Student: What is the target, and where does the binder sit?

Tutor: It is a prophage protein from Enterobacterales, possibly just one domain. A nanobody is modelled against an acidic helical patch and neighbouring strands and loops with hydrophobic side chains. All structures and binding changes here are computed, not measured.

Student: The target sequence is: MSENNRMTNVPEFLGDLDAGVFMNKISAALNNVALGTDMNGGTGEVHLVFKFVQIDDGRLEVQHKLKMITPTKRGKKSEEDTTKTPMWVGKGGKMTLLPEDQGQLFGIDGSVDGKLKAVK

The starting nanobody, numbered sequentially, is: QVQLVESGGGSVQPGESLRLSCQASGRIYRIYASAWYRQAPGKQRELVARIAGSGYETYGDSAWGRFTISRDNTRNTVYLQMTSLNVEDTAVYYCNGLFALPSDRSELYPYWGRGTQVTVSS

Computed backbone of the complex, before any changes:
Amino acid sequence: MSENNRMTNVPEFLGDLDAGVFMNKISAALNNVALGTDMNGGTGEVHLVFKFVQIDDGRLEVQHKLKMITPTKRGKKSEEDTTKTPMWVGKGGKMTLLPEDQGQLFGIDGSVDGKLKAVK
Amino acid sequence: QVQLVESGGGSVQPGESLRLSCQASGRIYRIYASAWYRQAPGKQRELVARIAGSGYETYGDSAWGRFTISRDNTRNTVYLQMTSLNVEDTAVYYCNGLFALPSDRSELYPYWGRGTQVTVSS
């Protein structure tokens, strides 16, 4: 397995959003829309929208929207939900939940053998 | 408030297996990720294995194929099962957690354990 590629690992990225809740919601949405479309005909849709909003130097808020349009017996049902996950932007644009320079964080604040502090 | 405690370290011979445990105590709102890192003398700390809140597992190059990370949600405990150990696996192994707290649900905090020594020698 090679780690010299700085491209986003999509399963890892999706799994980090809202502590994995977003990925679970996508799974449920796909099942629900597929079932509703098969049962009722018409067209179902699942929409994913990612917005990137800078919240600090090198830090983004990833706003991730999930929208479902599900055919029903009487027409269509539309549901949507937007959640947010703060992420750090590393070299080449790869996003992580922690800054990639973890040595700098420890050098500011403490040693390996004792005390840990939350990263702000 | 939140504390991570590693256990299961020790001395083994090459080819043997060892299982590390990391138990989180304290009130946690959400678990974004749990991970094992290691640091050998004179080397930088490196990722061994990570499990996201989604269950997605990531392994460092040195661990791939030999180590398995898993999580017990009922005990807030993360495990590292290590097999086919060799001398190069000798290091202090650290548990890491990325948690949101009930008191500040919008902020993500890293937590680290004190480490557990693993020594592989013939």

What happens with I to V at position 31 and P to T at position 102?

Tutor: Predicted binding is essentially unchanged. Either residue at CDR1 position 31 only grazes target A19, and neither at CDR3 position 102 makes a lasting contact. The pose shifts, but the starting design remains our template, the best so far.

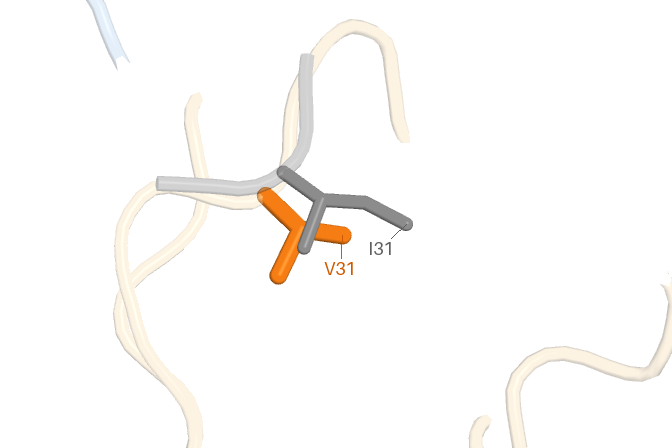
I to V at position 31, with no target residue near enough to draw; close-ups show old side chains gray, new ones orange and target residues blue. Throughout, dashed lines are the polar contacts of just the one model drawn; the discussion ignores those that don't recur across predictions.

Student: What about S to R at position 106, in CDR3?

Tutor: Computed binding stays about level. Serine brushes target P86, while arginine, in a shifted pose, finds no steady partner for its charge. The template stays.

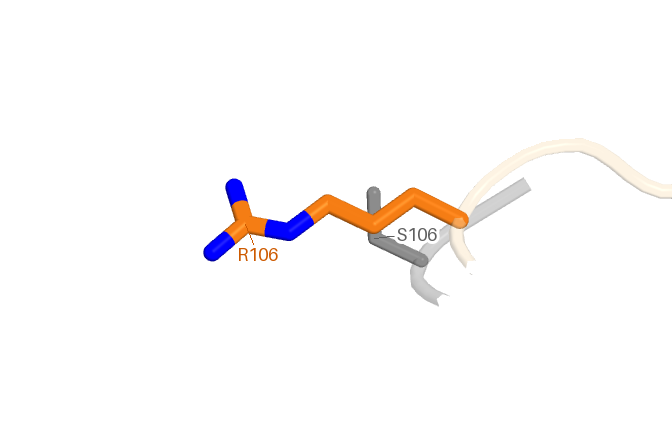
S to R at position 106, with no target residue near enough to draw.

Student: And L to I at position 108, also in CDR3?

Tutor: This is predicted to stabilize the complex. Leucine rests against target L97, whereas isoleucine meets target P86. Both are hydrophobic, but isoleucine branches closer to the backbone, a shape that may suit the proline ring. I108 enters the template.

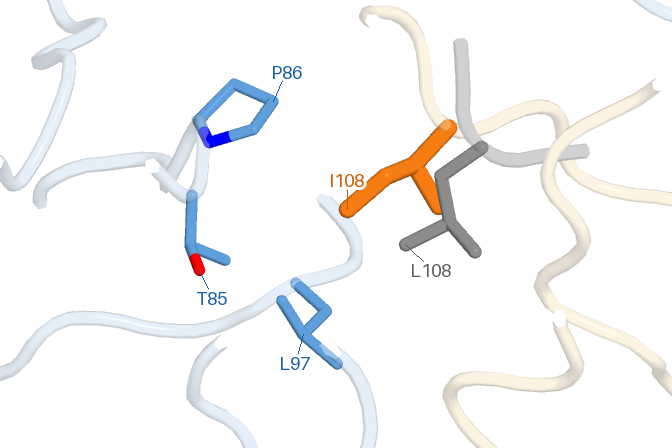
L to I at position 108, with target T85, P86 and L97.

Student: How does P to F at position 110 fare?

Tutor: The modelled interaction gets weaker. This CDR3 proline lies against target L116. Phenylalanine reaches target L105 and D113 through L116, with a backbone hydrogen bond to G114. Binder E107 and W112 gain contacts too, so the contacts don't explain the loss. We keep proline.

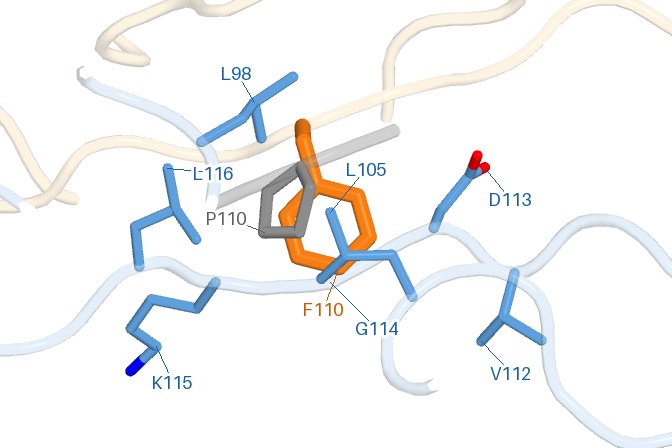
P to F at position 110, with target L105 and V112 through L116.

Student: What about Y to L at position 32 with L to K at position 98?

Tutor: Computed binding goes down sharply, and no reliable pose emerges. In the template, binder Y32 sits against target D18, A19 and L97, and binder L98 against target L97 and L98. Losing the ring or putting a charge among leucines could each hurt, but we can't separate them. Neither is kept.

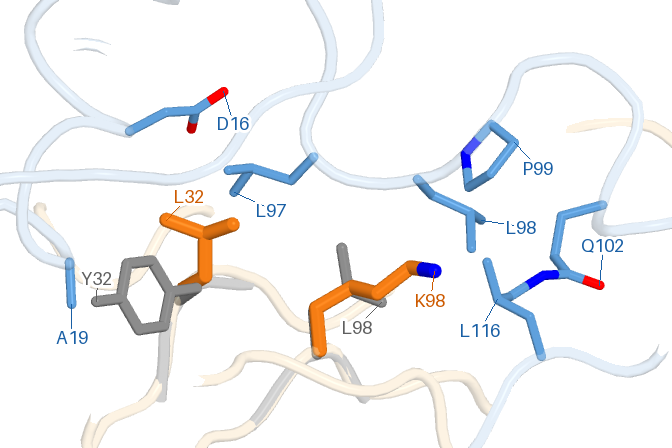
Y to L at position 32 and L to K at position 98, laid onto the template's pose near target A19, L97 and L98.

Student: And G to R at position 53, in CDR2?

Tutor: Predicted binding is greatly reduced, with no trustworthy pose. Glycine just skims target A19. Arginine may not fit there, or the loop may need glycine's backbone freedom. Glycine stays.

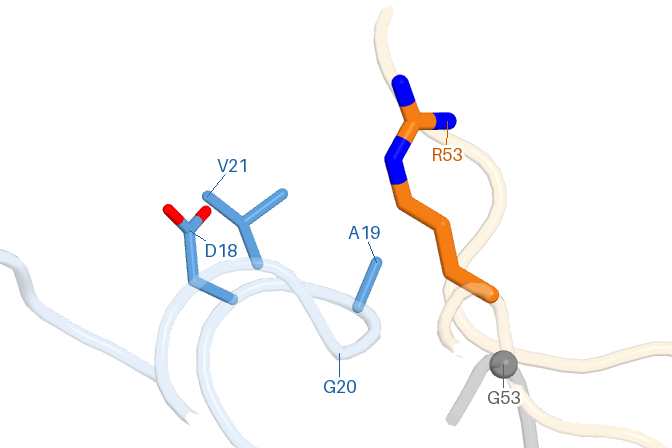
G to R at position 53, with target D18 through V21.

Student: Next door, what does S to H at position 54 do?

Tutor: It is predicted to destabilize the complex. Serine nestles against target G15. Histidine keeps that contact, hydrogen-bonds to G15's backbone and reaches target G20 and M23, but the pose shifts. Accommodating the ring may cost more than those contacts return, so serine stays.

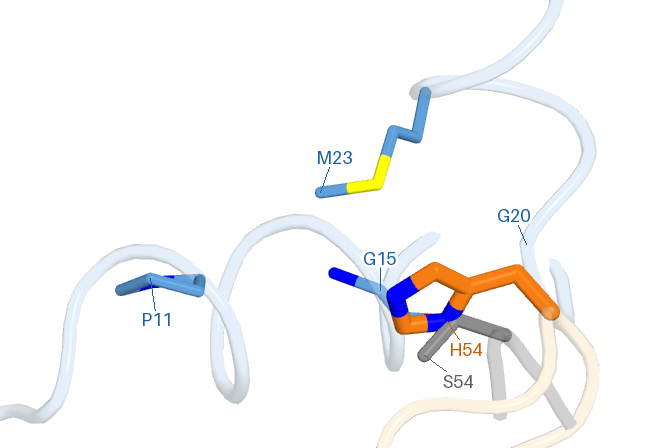
S to H at position 54, with target G15, G20 and M23.

Student: What about G to N at position 53 with I to P at position 108?

Tutor: The modelled interaction gets much weaker. Asparagine hydrogen-bonds to the backbone of target A19, but proline loses isoleucine's contact with target P86, and the pose moves. Either mutation could be responsible, and both are dropped.

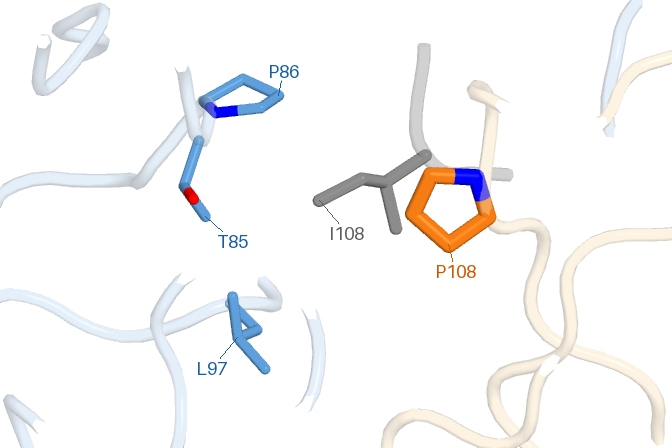
I to P at position 108, with target T85, P86 and L97.

Student: Suppose we combine I to V at position 31 with A to H at position 52?

Tutor: Predicted binding is improved. Valine still only grazes target A19. In CDR2, alanine hardly reaches target G15 and D16, whereas histidine lies against E12 and D16 and hydrogen-bonds to D16. Binder R30 gains target V21, while binder R50 loses its salt bridges to E12 and D16, and binder Y56 leaves target P11. A polar ring plausibly suits this acidic patch, though histidine isn't tested alone. Both mutations join the template.

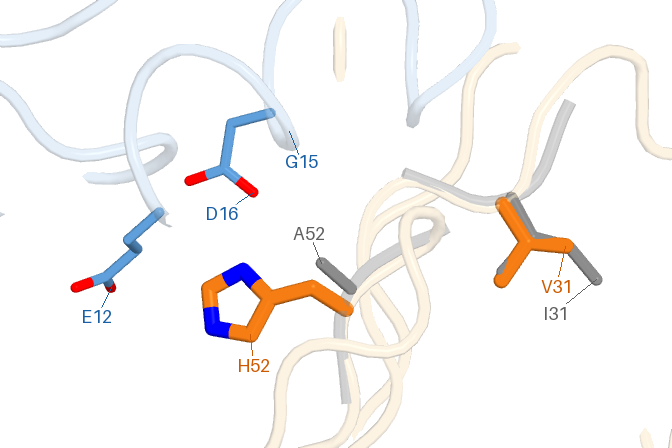
A to H at position 52 and I to V at position 31, with target E12, G15 and D16.

Student: What does Y to R at position 32 give?

Tutor: A large drop in computed binding. Arginine forms a salt bridge with target D18 and keeps A19, but loses tyrosine's contact with L97. Binder R30 and R45 also lose target V21 and L105, respectively. A charge pair apparently can't replace a ring spanning polar and hydrophobic neighbours. Tyrosine stays.

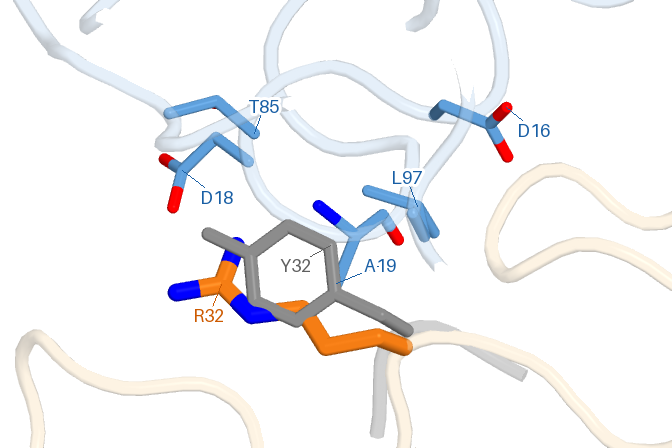
Y to R at position 32, with target D18, A19 and L97.

Student: And S to Q at position 54?

Tutor: That is predicted to destabilize the complex severely. Glutamine leaves target G15 for G20 and N24, hydrogen-bonding to N24. The pose shifts, and although binder R50 regains target D16, binder Y56 loses its hydrogen bond to target N9. The template stands.

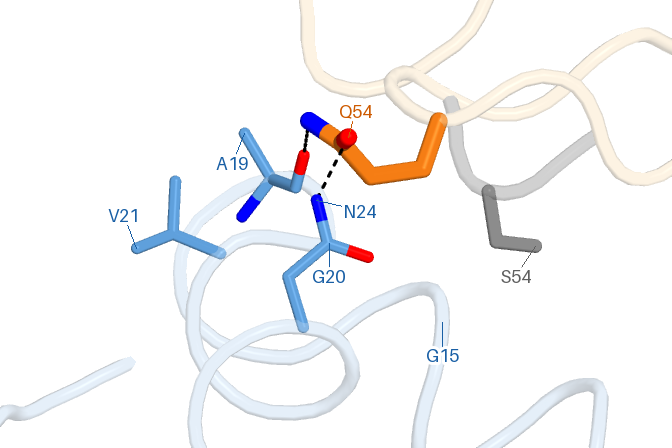
S to Q at position 54, with target G15, G20 and N24.

Student: What about S to E at the same position?

Tutor: Computed binding goes down steeply. Glutamate trades target G15 for G20, and the pose moves again. Nearby target acids may repel it, but histidine and glutamine also lose ground, so size is the likelier common cause. Serine remains.

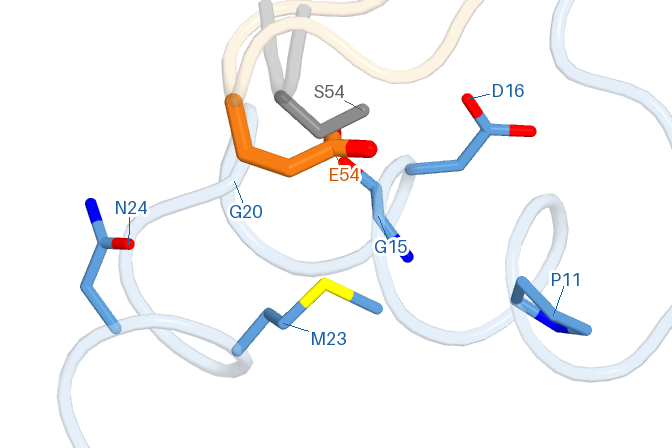
S to E at position 54, with target G15, D16 and G20.

Student: How about S to N at position 106?

Tutor: The modelled interaction holds about steady. Asparagine brushes target K84 as well as P86, while binder R45 loses target L105. As with arginine, this peripheral position seems to matter little, and the template is unchanged.

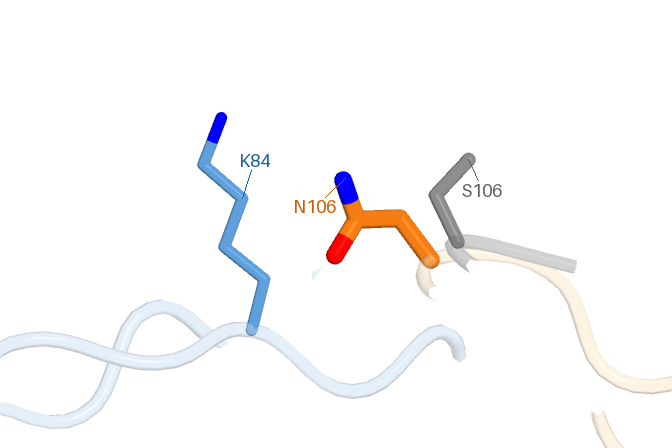
S to N at position 106, with target K84.

Student: What happens with P to F at position 110 on the current template?

Tutor: Here predicted binding is improved. Proline touches target G114, K115 and L116. Phenylalanine adds L105, V112 and D113, and, unlike proline, has a backbone NH available; a backbone hydrogen bond forms with G114. In the framework, binder Y37 and R45 engage target F106, and W112 hydrogen-bonds to target L105's backbone.

The same mutation loses ground before V31 and H52 are present, with similar local contacts. Its value therefore seems to depend on how the rest of the binder sits. F110 is carried forward.

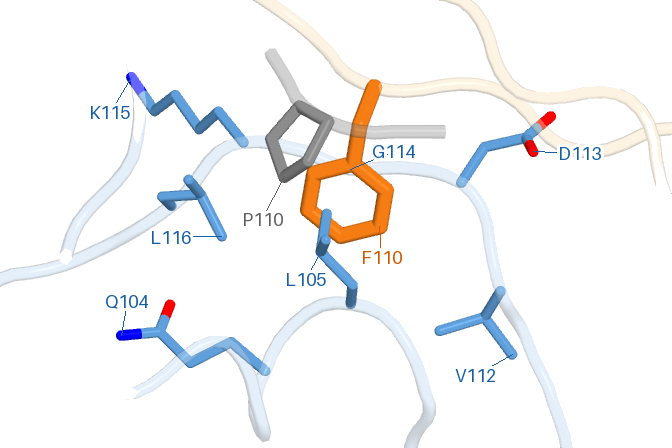
P to F at position 110, with target L105 and V112 through L116.

Student: And R to I at position 30, in CDR1?

Tutor: The modelled interaction weakens. Arginine makes a salt bridge with target D18 and lies along A19 and V21. Isoleucine, shorter and uncharged, only skims D18 and A19, so both reach and charge probably matter. Arginine stays.

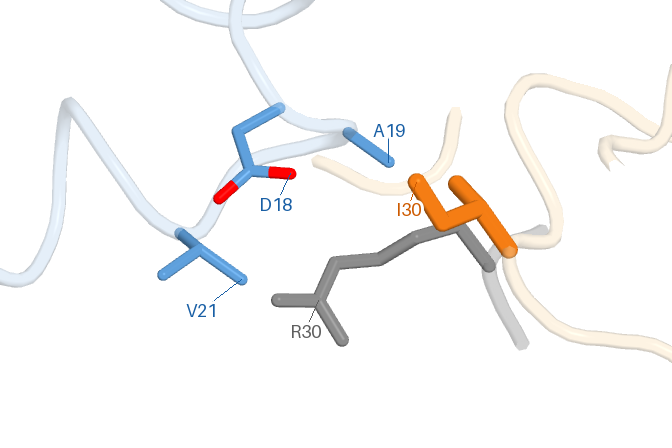
R to I at position 30, with target D18, A19 and V21.

Student: What about Y to N at position 32 with I to Q at position 108?

Tutor: Predicted binding is reduced. Asparagine keeps target L97 but gives up D18, A19 and T85. Glutamine retains target P86, hydrogen-bonds to W88 and gains L116, including a backbone hydrogen bond. Binder H52 loses target E12. The missing tyrosine ring is a plausible cause, but this step can't assign blame. Neither mutation is kept.

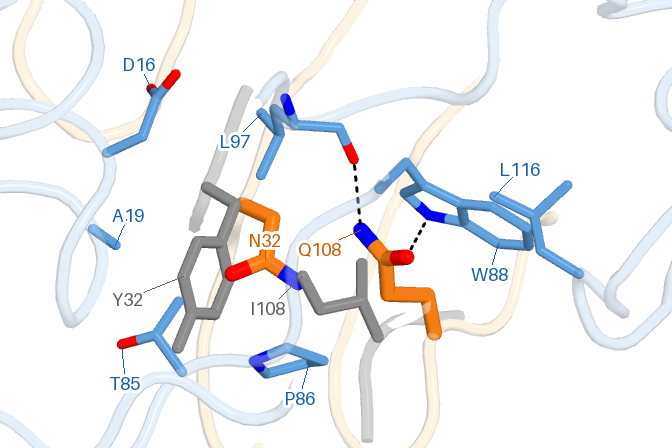
Y to N at position 32 and I to Q at position 108, with target A19, P86, W88, L97 and L116.

Student: Which design is best overall?

Tutor: The template carrying V31, H52, I108 and F110. Its predicted binding is greatly improved over the start, and its interface is modelled with confidence.

Its sequence is: QVQLVESGGGSVQPGESLRLSCQASGRIYRVYASAWYRQAPGKQRELVARIHGSGYETYGDSAWGRFTISRDNTRNTVYLQMTSLNVEDTAVYYCNGLFALPSDRSEIYFYWGRGTQVTVSS

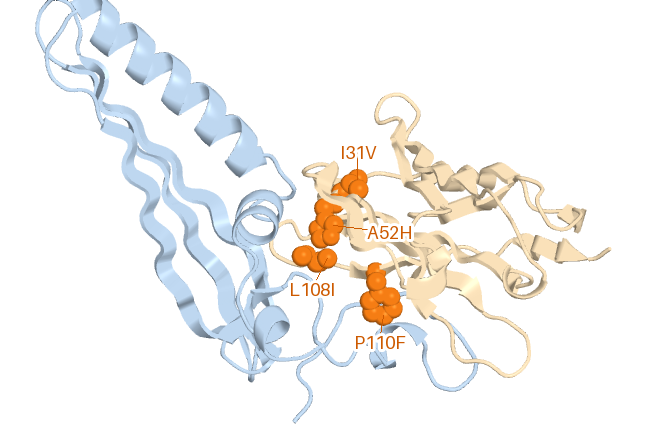
The final complex, target pale blue and binder pale orange, with side chains that differ from the start as orange spheres.

Student: So what does this target want from a binder?

Tutor: Around the acidic patch, the predictions favor a long, positive side chain at binder position 30 for target D18, and tyrosine at 32 spanning target D18, A19 and L97. They favor histidine at 52, tested alongside V31, facing target E12 and D16, with small residues at 53 and 54.

In CDR3, they favor isoleucine at 108 against target P86 and, once V31 and H52 are present, phenylalanine at 110 along target L105 and V112 through L116. The best design also keeps binder L98 against the target's leucines, E107 paired with target R59, and framework Y37, R45 and W112 around target F106. Position 106 of the binder tolerates the polar replacements tried.

The predictions argue against enlarging 53 or 54, replacing the ring at 32, or removing the arginine at 30. A new hydrogen bond or salt bridge is no guarantee of better computed binding, especially when it displaces existing packing or moves the pose.